Q: The target is a CAP domain-containing protein from Hankyongella ginsenosidimutans: MGALSEDPALTEAANQQAREMALQGQLTHVDDKGGTFVERAIGAQYSGQPRAENLAWQQKSATHAATAWLNSPAHQHNILLPDVDDAGFGYACNPETGRFWVLVLGRRGQALLGPLISATPYRTDLAADKEIKAAQIVRVRRRQGPRPGRAGRPE

The starting design is a 92-residue minibinder: MSIADIKTLILAAALNSDDSKKEIKKIYKKSLSRDDQREFRKEAKELVKNGDYEKLADKFNGEDDDEYEVTVIKKGDSATISFNNGFAFYLP

Computed backbone of the complex, before any changes:
């Protein structure tokens, strides 16, 4: 198991979503095309399989964002996935909406464990739009408690 | 700290920086093996198939008292699971 490598396609996907959130003023995994990090990474021509995405809002530095993710079990889980080889980190700042931090994680598509992990790269144009429109979206709410400072949540 | 610094910290989460390793080891209680990753994905797929989204959120949210929403985008046999606390993953 090797160290994570920075990947330019994942970095581009991460920056796209950071800009989207800064423009919207909202923490979201879905962009204005209805796409997720999977579509963004494939659209940026990532050759592997997109695996996970972490978001943060308001942290004043990259170190604070990374620390918040590592102190959150769910976000830490993504960072420490054993089959993740590649990472891209994105950032955007808007004086009106604050700072947004994005990490996109992927498994390298070059035969790490055998054949390529995805038989078909995810398309970003017409076919992706049709599949996203057919997607099922479900919302779940839990009982609200005190708000601790943590990754992904505004105060 | 710069964006380059956060990339270095996160990339060192793959165990190559002594400072980052110490910090991660203090926080990280459990590592996933490839078998654990397979079981994690199998469990997540079963919960999505059964519509048990409350259990899905409880298992993967990590912190107990926050209000959150899970968004499941299904495409054939694959899915992307997203939480409004900034955590998402792909089930191929």
């Amino acid at each position: 198991m090797g160290a994570l490598s920075e990947d330019p396609a994942l970095t581009e996907a991460a920056n796209q979503q950071a800009r989207e959130m800064a423009l919207q003023g909202q923490l979201t995994h879905v962009d204005d095309k209805g796409g997720t990090f999977v579509e963004r990474a494939i659209g940026a021509q990532y050759s592997g399989q997109p695996r996970a995405e972490n978001l943060a809002w308001q942290q004043k530095s990259a170190t604070h964002a990374a620390t918040a993710w590592l102190n959150s079990p769910a976000h830490q889980h993504n960072i420490l996935l054993p089959d993740v080889d590649d990472a891209g980190f994105g950032y955007a700042c808007n004086p009106e909406t604050g700072r947004f931090w994005v990490l996109v994680l992927g498994r390298r598509g070059q035969a790490l464990l055998g054949p390529l992990i995805s038989a078909t790269p995810y398309r970003t144009d017409l076919a992706a739009d049709k599949e996203i429109k057919a997607a099922q979206i479900v919302r779940v709410r839990r009982r609200q408690g005190p708000r601790p400072g943590r990754a992904g949540r505004p105060e | 700290m710069s964006i380059a610094d956060i990339k270095t910290l996160i990339l060192a989460a793959a165990l190559n920086s002594d400072d980052s390793k110490k910090e991660i080891k203090k926080i990280y209680k459990k590592s996933l093996s490839r078998d654990d990753q397979r079981e994690f994905r199998k469990e997540a797929k079963e919960l999505v198939k059964n519509g048990d989204y409350e259990k899905l959120a409880d298992k993967f949210n990590g912190e107990d008292d926050d209000e959150y929403e899970v968004t499941v985008i299904k495409k054939g046999d694959s899915a992307t699971i997203s939480f409004n606390n900034g955590f998402a993953f792909y089930l191929p």

How does it sit?

A: Binder strand 3 pairs with the target backbone, joining G86, A88 and Y90 to target L55, E53 and R51. Strand 1 follows the target's stretch around I137 to V140, while the helices meet residues including target L70 and H77. All structures and binding effects here are computed and would need confirming by experiment.

Q: Binder K75, in strand 1, forms a salt bridge with target E39 and touches I132, while loop residue N84 grazes target L27. Is K75->A/N84->F likely to reinforce the interaction?

A: No, it is predicted to undermine it. The mutant has no reliable placement. Losing the charge pair or crowding the loop could be responsible.

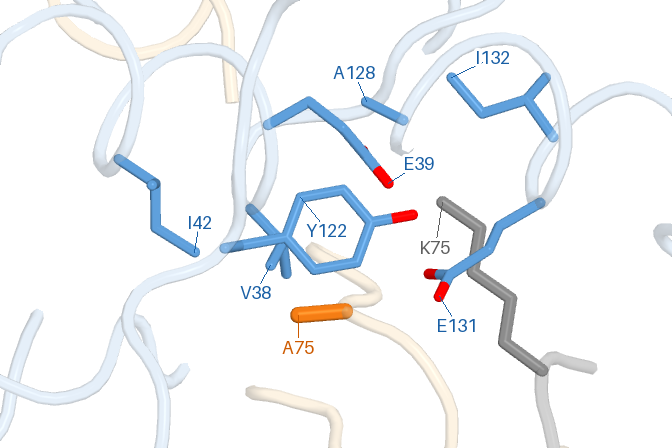
K75->A laid onto the incumbent's pose, with the old side chain gray, the new one orange and target residues, including E39 and I132, blue. Throughout, dashed lines are the polar contacts of just the one model drawn; the text follows the consensus of the predictions, so the two can differ.

Q: Binder S82, in strand 2, rests against target H29. F87, in strand 3, touches target A74, H75 and N78, and its backbone bonds to H29. How does S82->L/F87->S change affinity?

A: The predictions say it probably raises it, making this mutant the incumbent. L82 reaches target T36 as well as H29, and S87 adds hydrogen bonds to target N78 and the A74 backbone. Wider packing, a better polar match or both may explain the gain.

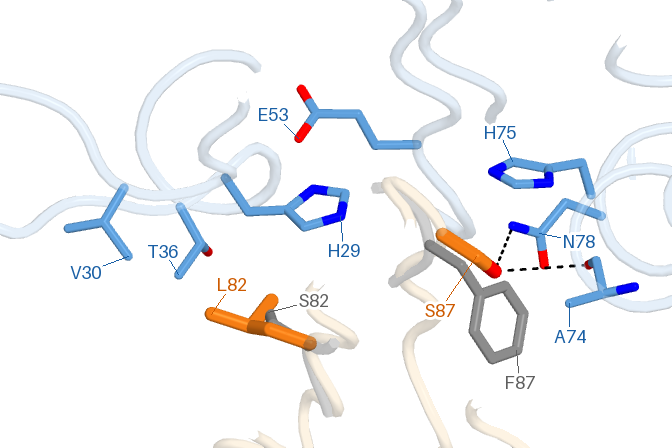
S82->L/F87->S with target H29, T36, A74, H75 and N78.

Q: Binder loop residue N16 brushes target A3, F83 in strand 2 bonds through its backbone to target H29, and terminal P92 has no stable partner. How would you rate N16->L/F83->M/P92->I for affinity?

A: Null, by prediction, so the incumbent stays. The pose shifts: L16 meets target T63 and A62, I92 meets Q49, and M83 keeps the backbone bond. Binder I6 loses target A62 and F89, perhaps cancelling the gains.

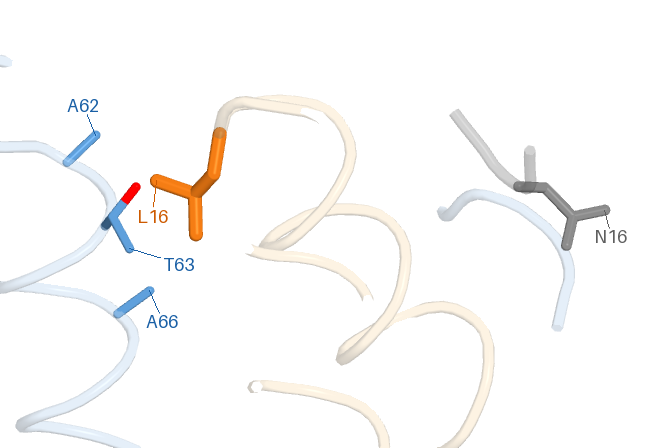
N16->L with target A62, T63 and A66, the old binder laid onto the new pose.

Q: Binder N84 only skims target L27. Is N84->V alone likely to reinforce binding?

A: No, predicted binding is severely undermined, with no dependable pose. So slight a contact doesn't explain that. Asparagine may allow a turn between strands 2 and 3 that hydrophobic replacements disfavor, which would also fit the mutant containing F84.

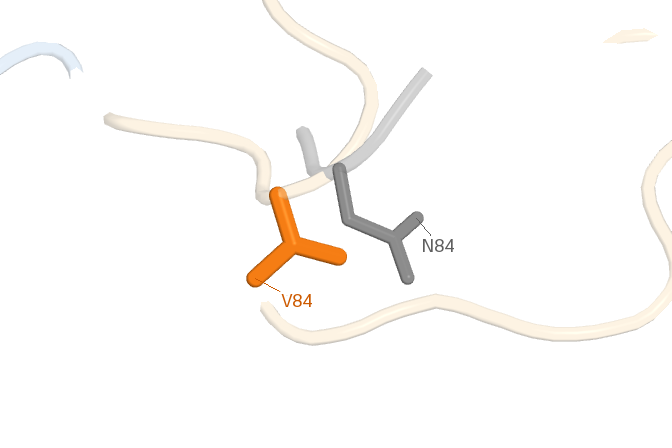
N84->V, with no target residue close enough to draw.

Q: Binder E69, in strand 1, forms salt bridges with target R139 and R141. F83's backbone bonds to target H29, and loop residue N85 touches and bonds to target H75. What does E69->K/F83->V/N85->L do to affinity?

A: It is expected to lower it sharply, and no convincing pose emerges. Lysine facing arginines could be repelled, though changes around the turn may matter too.

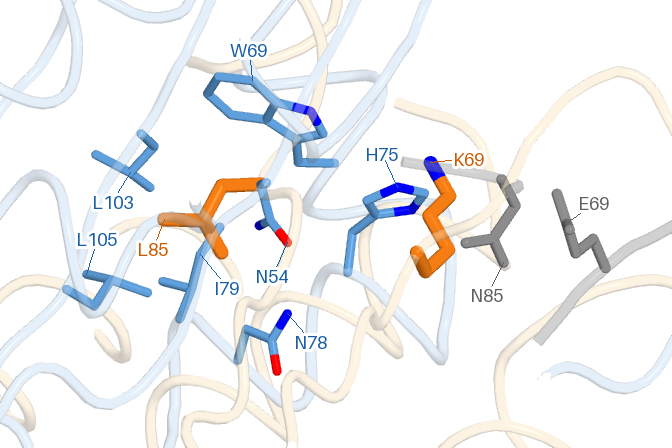
N85->L and E69->K laid onto the incumbent's pose, with target residues including W69, H75 and N78.

Q: Binder D5, in helix 1, has no lasting target contact. Is D5->E positive, negative or null?

A: Most likely null in the model. E5 finds no partner either, consistent with a position outside the interface. Binder R41 loses contact with target P82.

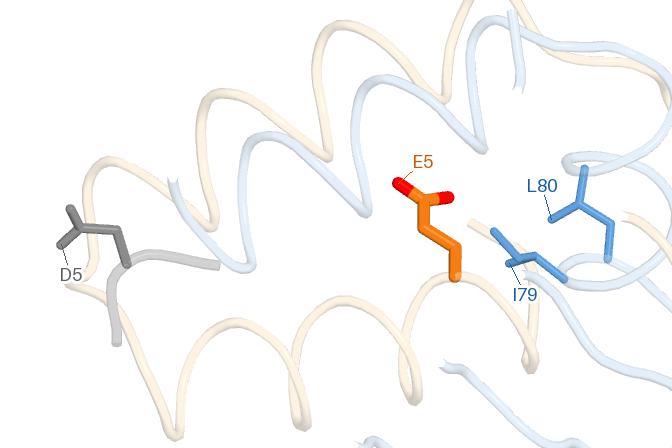
D5->E with target I79 and L80, the old binder laid onto the new pose.

Q: Would removing that unpaired charge with D5->S reinforce the interaction?

A: No, it is predicted to stay as is, so D5 remains. S5 also lacks a partner, although binder F60 gains target A74. Charge here seems unimportant.

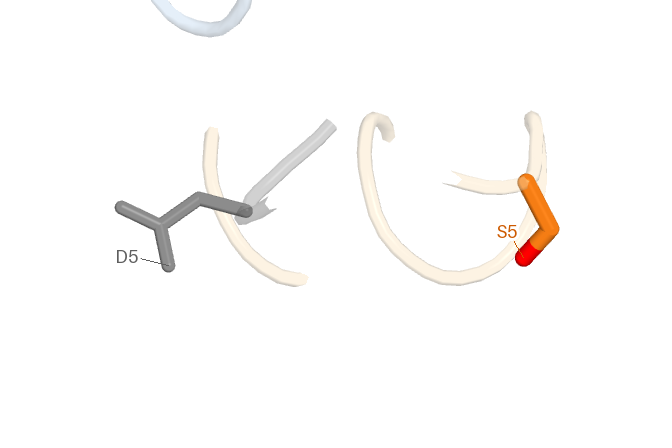
D5->S, the old binder laid onto the new pose, with no target residue near enough to draw.

Q: Binder loop residue S17 has no regular partner, I27 in helix 2 touches target L70, and F40 in helix 3 lies against target H77. How does S17->D/I27->T/F40->Y change affinity?

A: It raises predicted affinity, and all three edits join the incumbent. D17 stays unengaged, T27 just reaches target N71, and Y40 keeps H77. Binder F89 gains target A52, while binder A14 loses target L4. These contacts neither explain the gain clearly nor single out an edit.

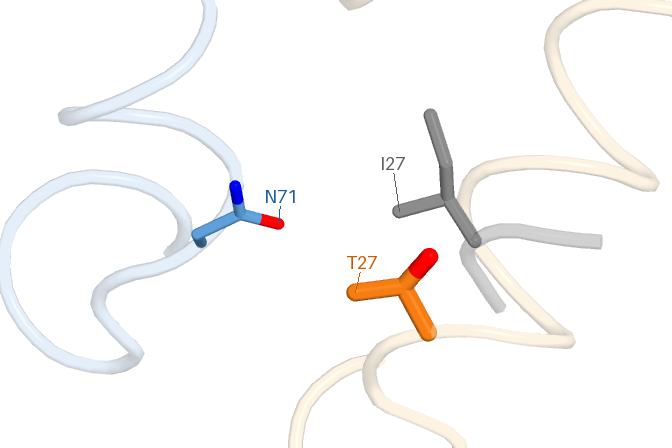
I27->T with target N71, the old binder laid onto the new pose.

Q: Binder N61, in helix 4, makes no consistent contact. How does N61->R rate?

A: Null is the expectation, so it is not kept. R61 approaches target R147, and that repulsion may offset new helix 1 contacts with target E6, A66 and F89.

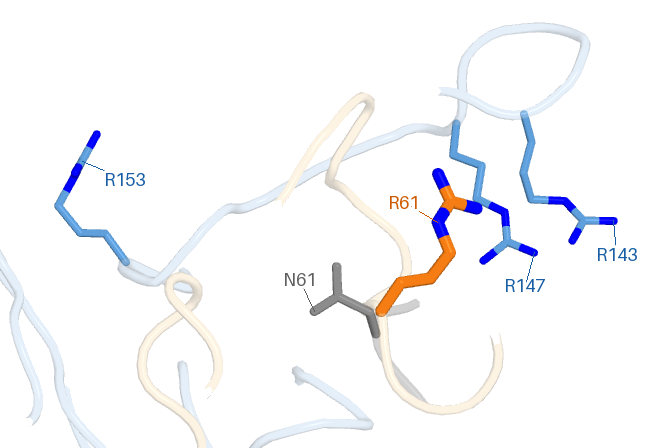
N61->R with target R143, R147 and R153.

Q: Binder Q37, in helix 3, leans on target H77. Is Q37->V likely to reinforce the interaction?

A: Yes, the modelled interaction is reinforced, and this becomes the incumbent. V37 settles against target L80 and L81, suggesting that a compact hydrophobic side chain suits this leucine patch better than an amide. Binder L32 also gains target Q76 and H77, although binder K75 loses its salt bridge.

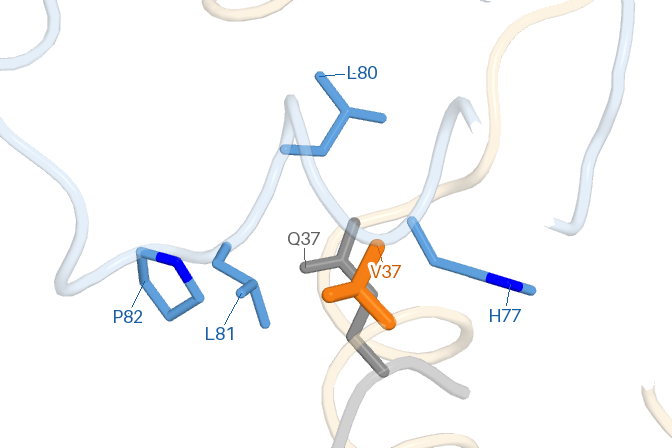
Q37->V with target H77, L80, L81 and P82.

Q: Binder I24, in helix 2, touches target L70, and D58, in helix 4, pairs with target R142. A88 sits against target H29 and F37, its backbone bonded to E53 and N78. How does I24->H/D58->N/A88->D change affinity?

A: Computed affinity falls steeply, and the mutant cannot be placed with confidence. Burying a charge at binder position 88 near target E53 is a plausible cause, but so are lost hydrophobic packing and the lost salt bridge.

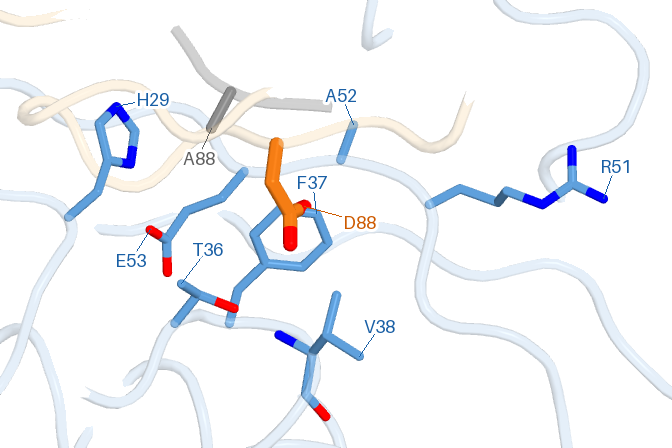
A88->D laid onto the incumbent's pose, with target residues including H29, F37 and E53.

Q: Binder I10, in helix 1, contacts target L4, and loop residue K30 grazes target L70 and Q76. What is your rating for I10->F/K30->N?

A: Null for predicted affinity, so the incumbent stands. F10 keeps target L4 and adds A87, while N30 has no steady partner. The extra packing may be too peripheral to matter.

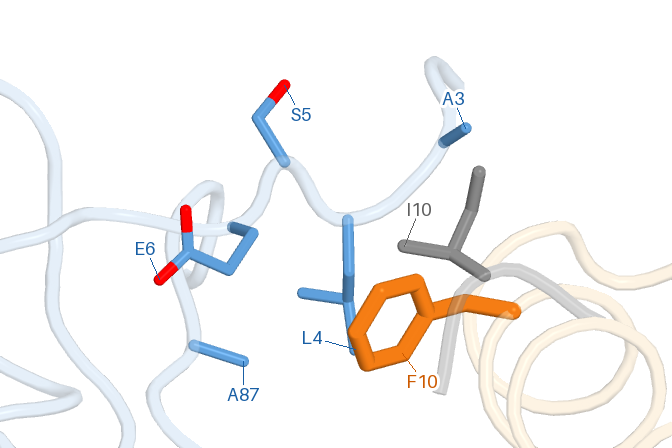
I10->F with target residues including L4 and A87.

Q: Binder Y40 still lies against target H77. Is Y40->M likely to reinforce binding?

A: Yes, reinforcement is predicted, and M40 enters the incumbent. It keeps H77, while binder I10 gains target I79 and binder F60 gains target A74. Binder K75 regains its salt bridge as E67 loses one. Flexible methionine may let its neighbors settle better than tyrosine does.

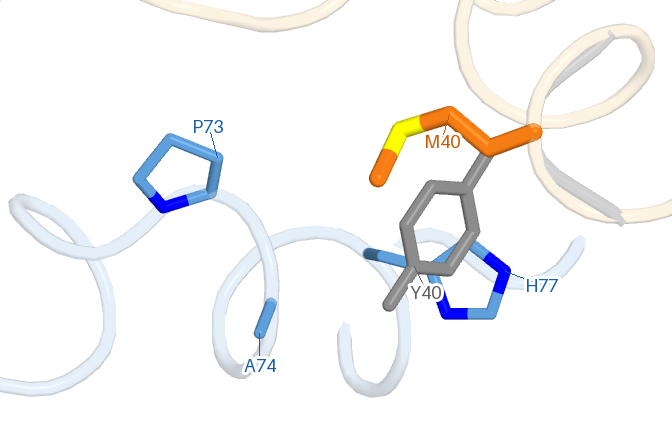
Y40->M with target P73, A74 and H77.

Q: Binder A13, in helix 1, holds no persistent contact. How does A13->S change affinity?

A: It probably leaves it unchanged, according to the model, and is not retained. S13 is equally unengaged, which may be why, although binder Y68 gains a backbone bond to target R142.

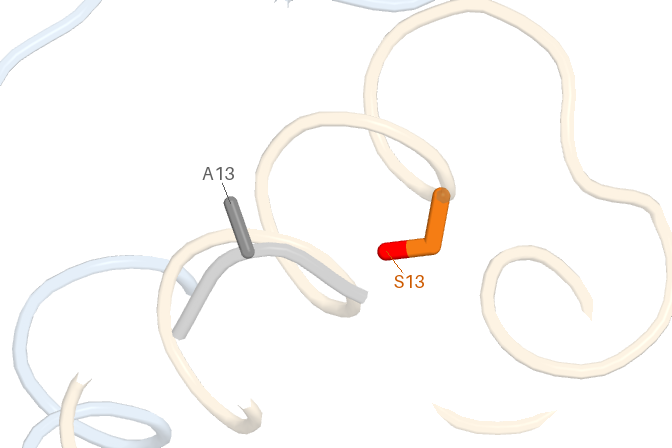
A13->S, the old binder laid onto the new pose, with no target residue within drawing range.

Q: Binder loop residue G62 lightly touches target R142. Is G62->D positive, negative or null?

A: Null, as computed, so G62 stays. D62 hydrogen-bonds to target S72 and the A74 backbone and touches P73, while binder I10 loses target I79. The new bonds may only repay the cost of stripping water from aspartate.

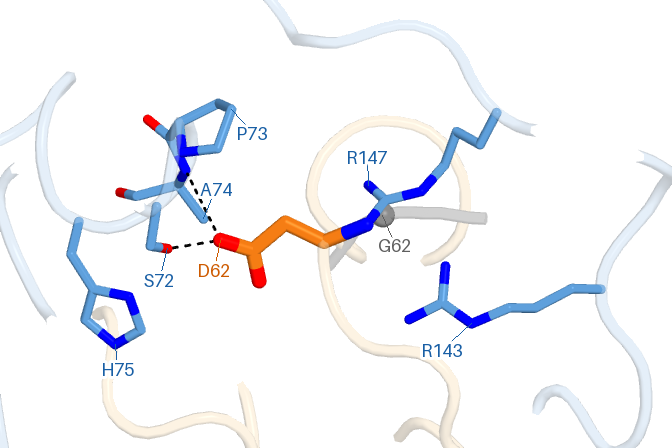
G62->D with target residues including S72, P73 and A74.

Q: Which design comes out best overall?

A: The incumbent carrying S17->D/I27->T/Q37->V/F40->M/S82->L/F87->S. Its interface is confidently modelled, and it is predicted to bind far better than the start: MSIADIKTLILAAALNDDDSKKEIKKTYKKSLSRDDVREMRKEAKELVKNGDYEKLADKFNGEDDDEYEVTVIKKGDSATILFNNGSAFYLP

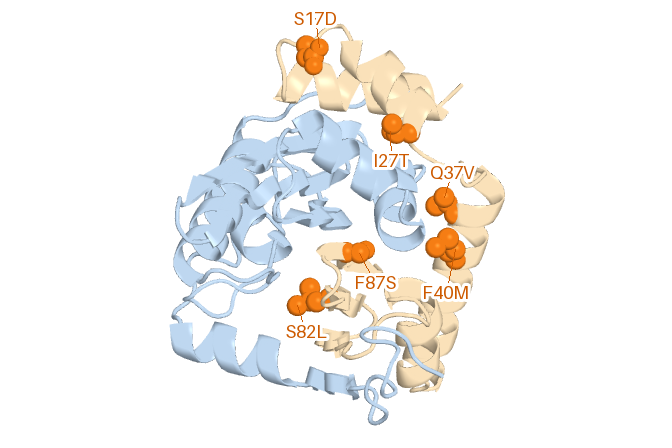
The whole final complex, with the target pale blue, the binder pale orange and side chains that differ from the start as orange spheres.

Q: What does this target want from a binder?

A: The predictions favor backbone pairing on two fronts: binder strand 3 with target R51, E53 and L55, and strand 1 with target Q136, V138 and V140. On the binder's helix 3, they favor compact, hydrophobic V37 against target L80 and L81, and flexible M40 against target H77. Hydrophobic L82 and small, polar S87 are favored as a pair, facing target T36 and N78 respectively.

They also favor keeping binder N84 and, on evidence from combined edits only, N85, small A88, acidic D58 and E69 facing target arginines, and K75 facing target E39. They argue against hydrophobic replacements in the binder's 84–85 turn and, less certainly, against charge at 88 or reversed charge at 69. Extra contacts at the edges bring little predicted benefit.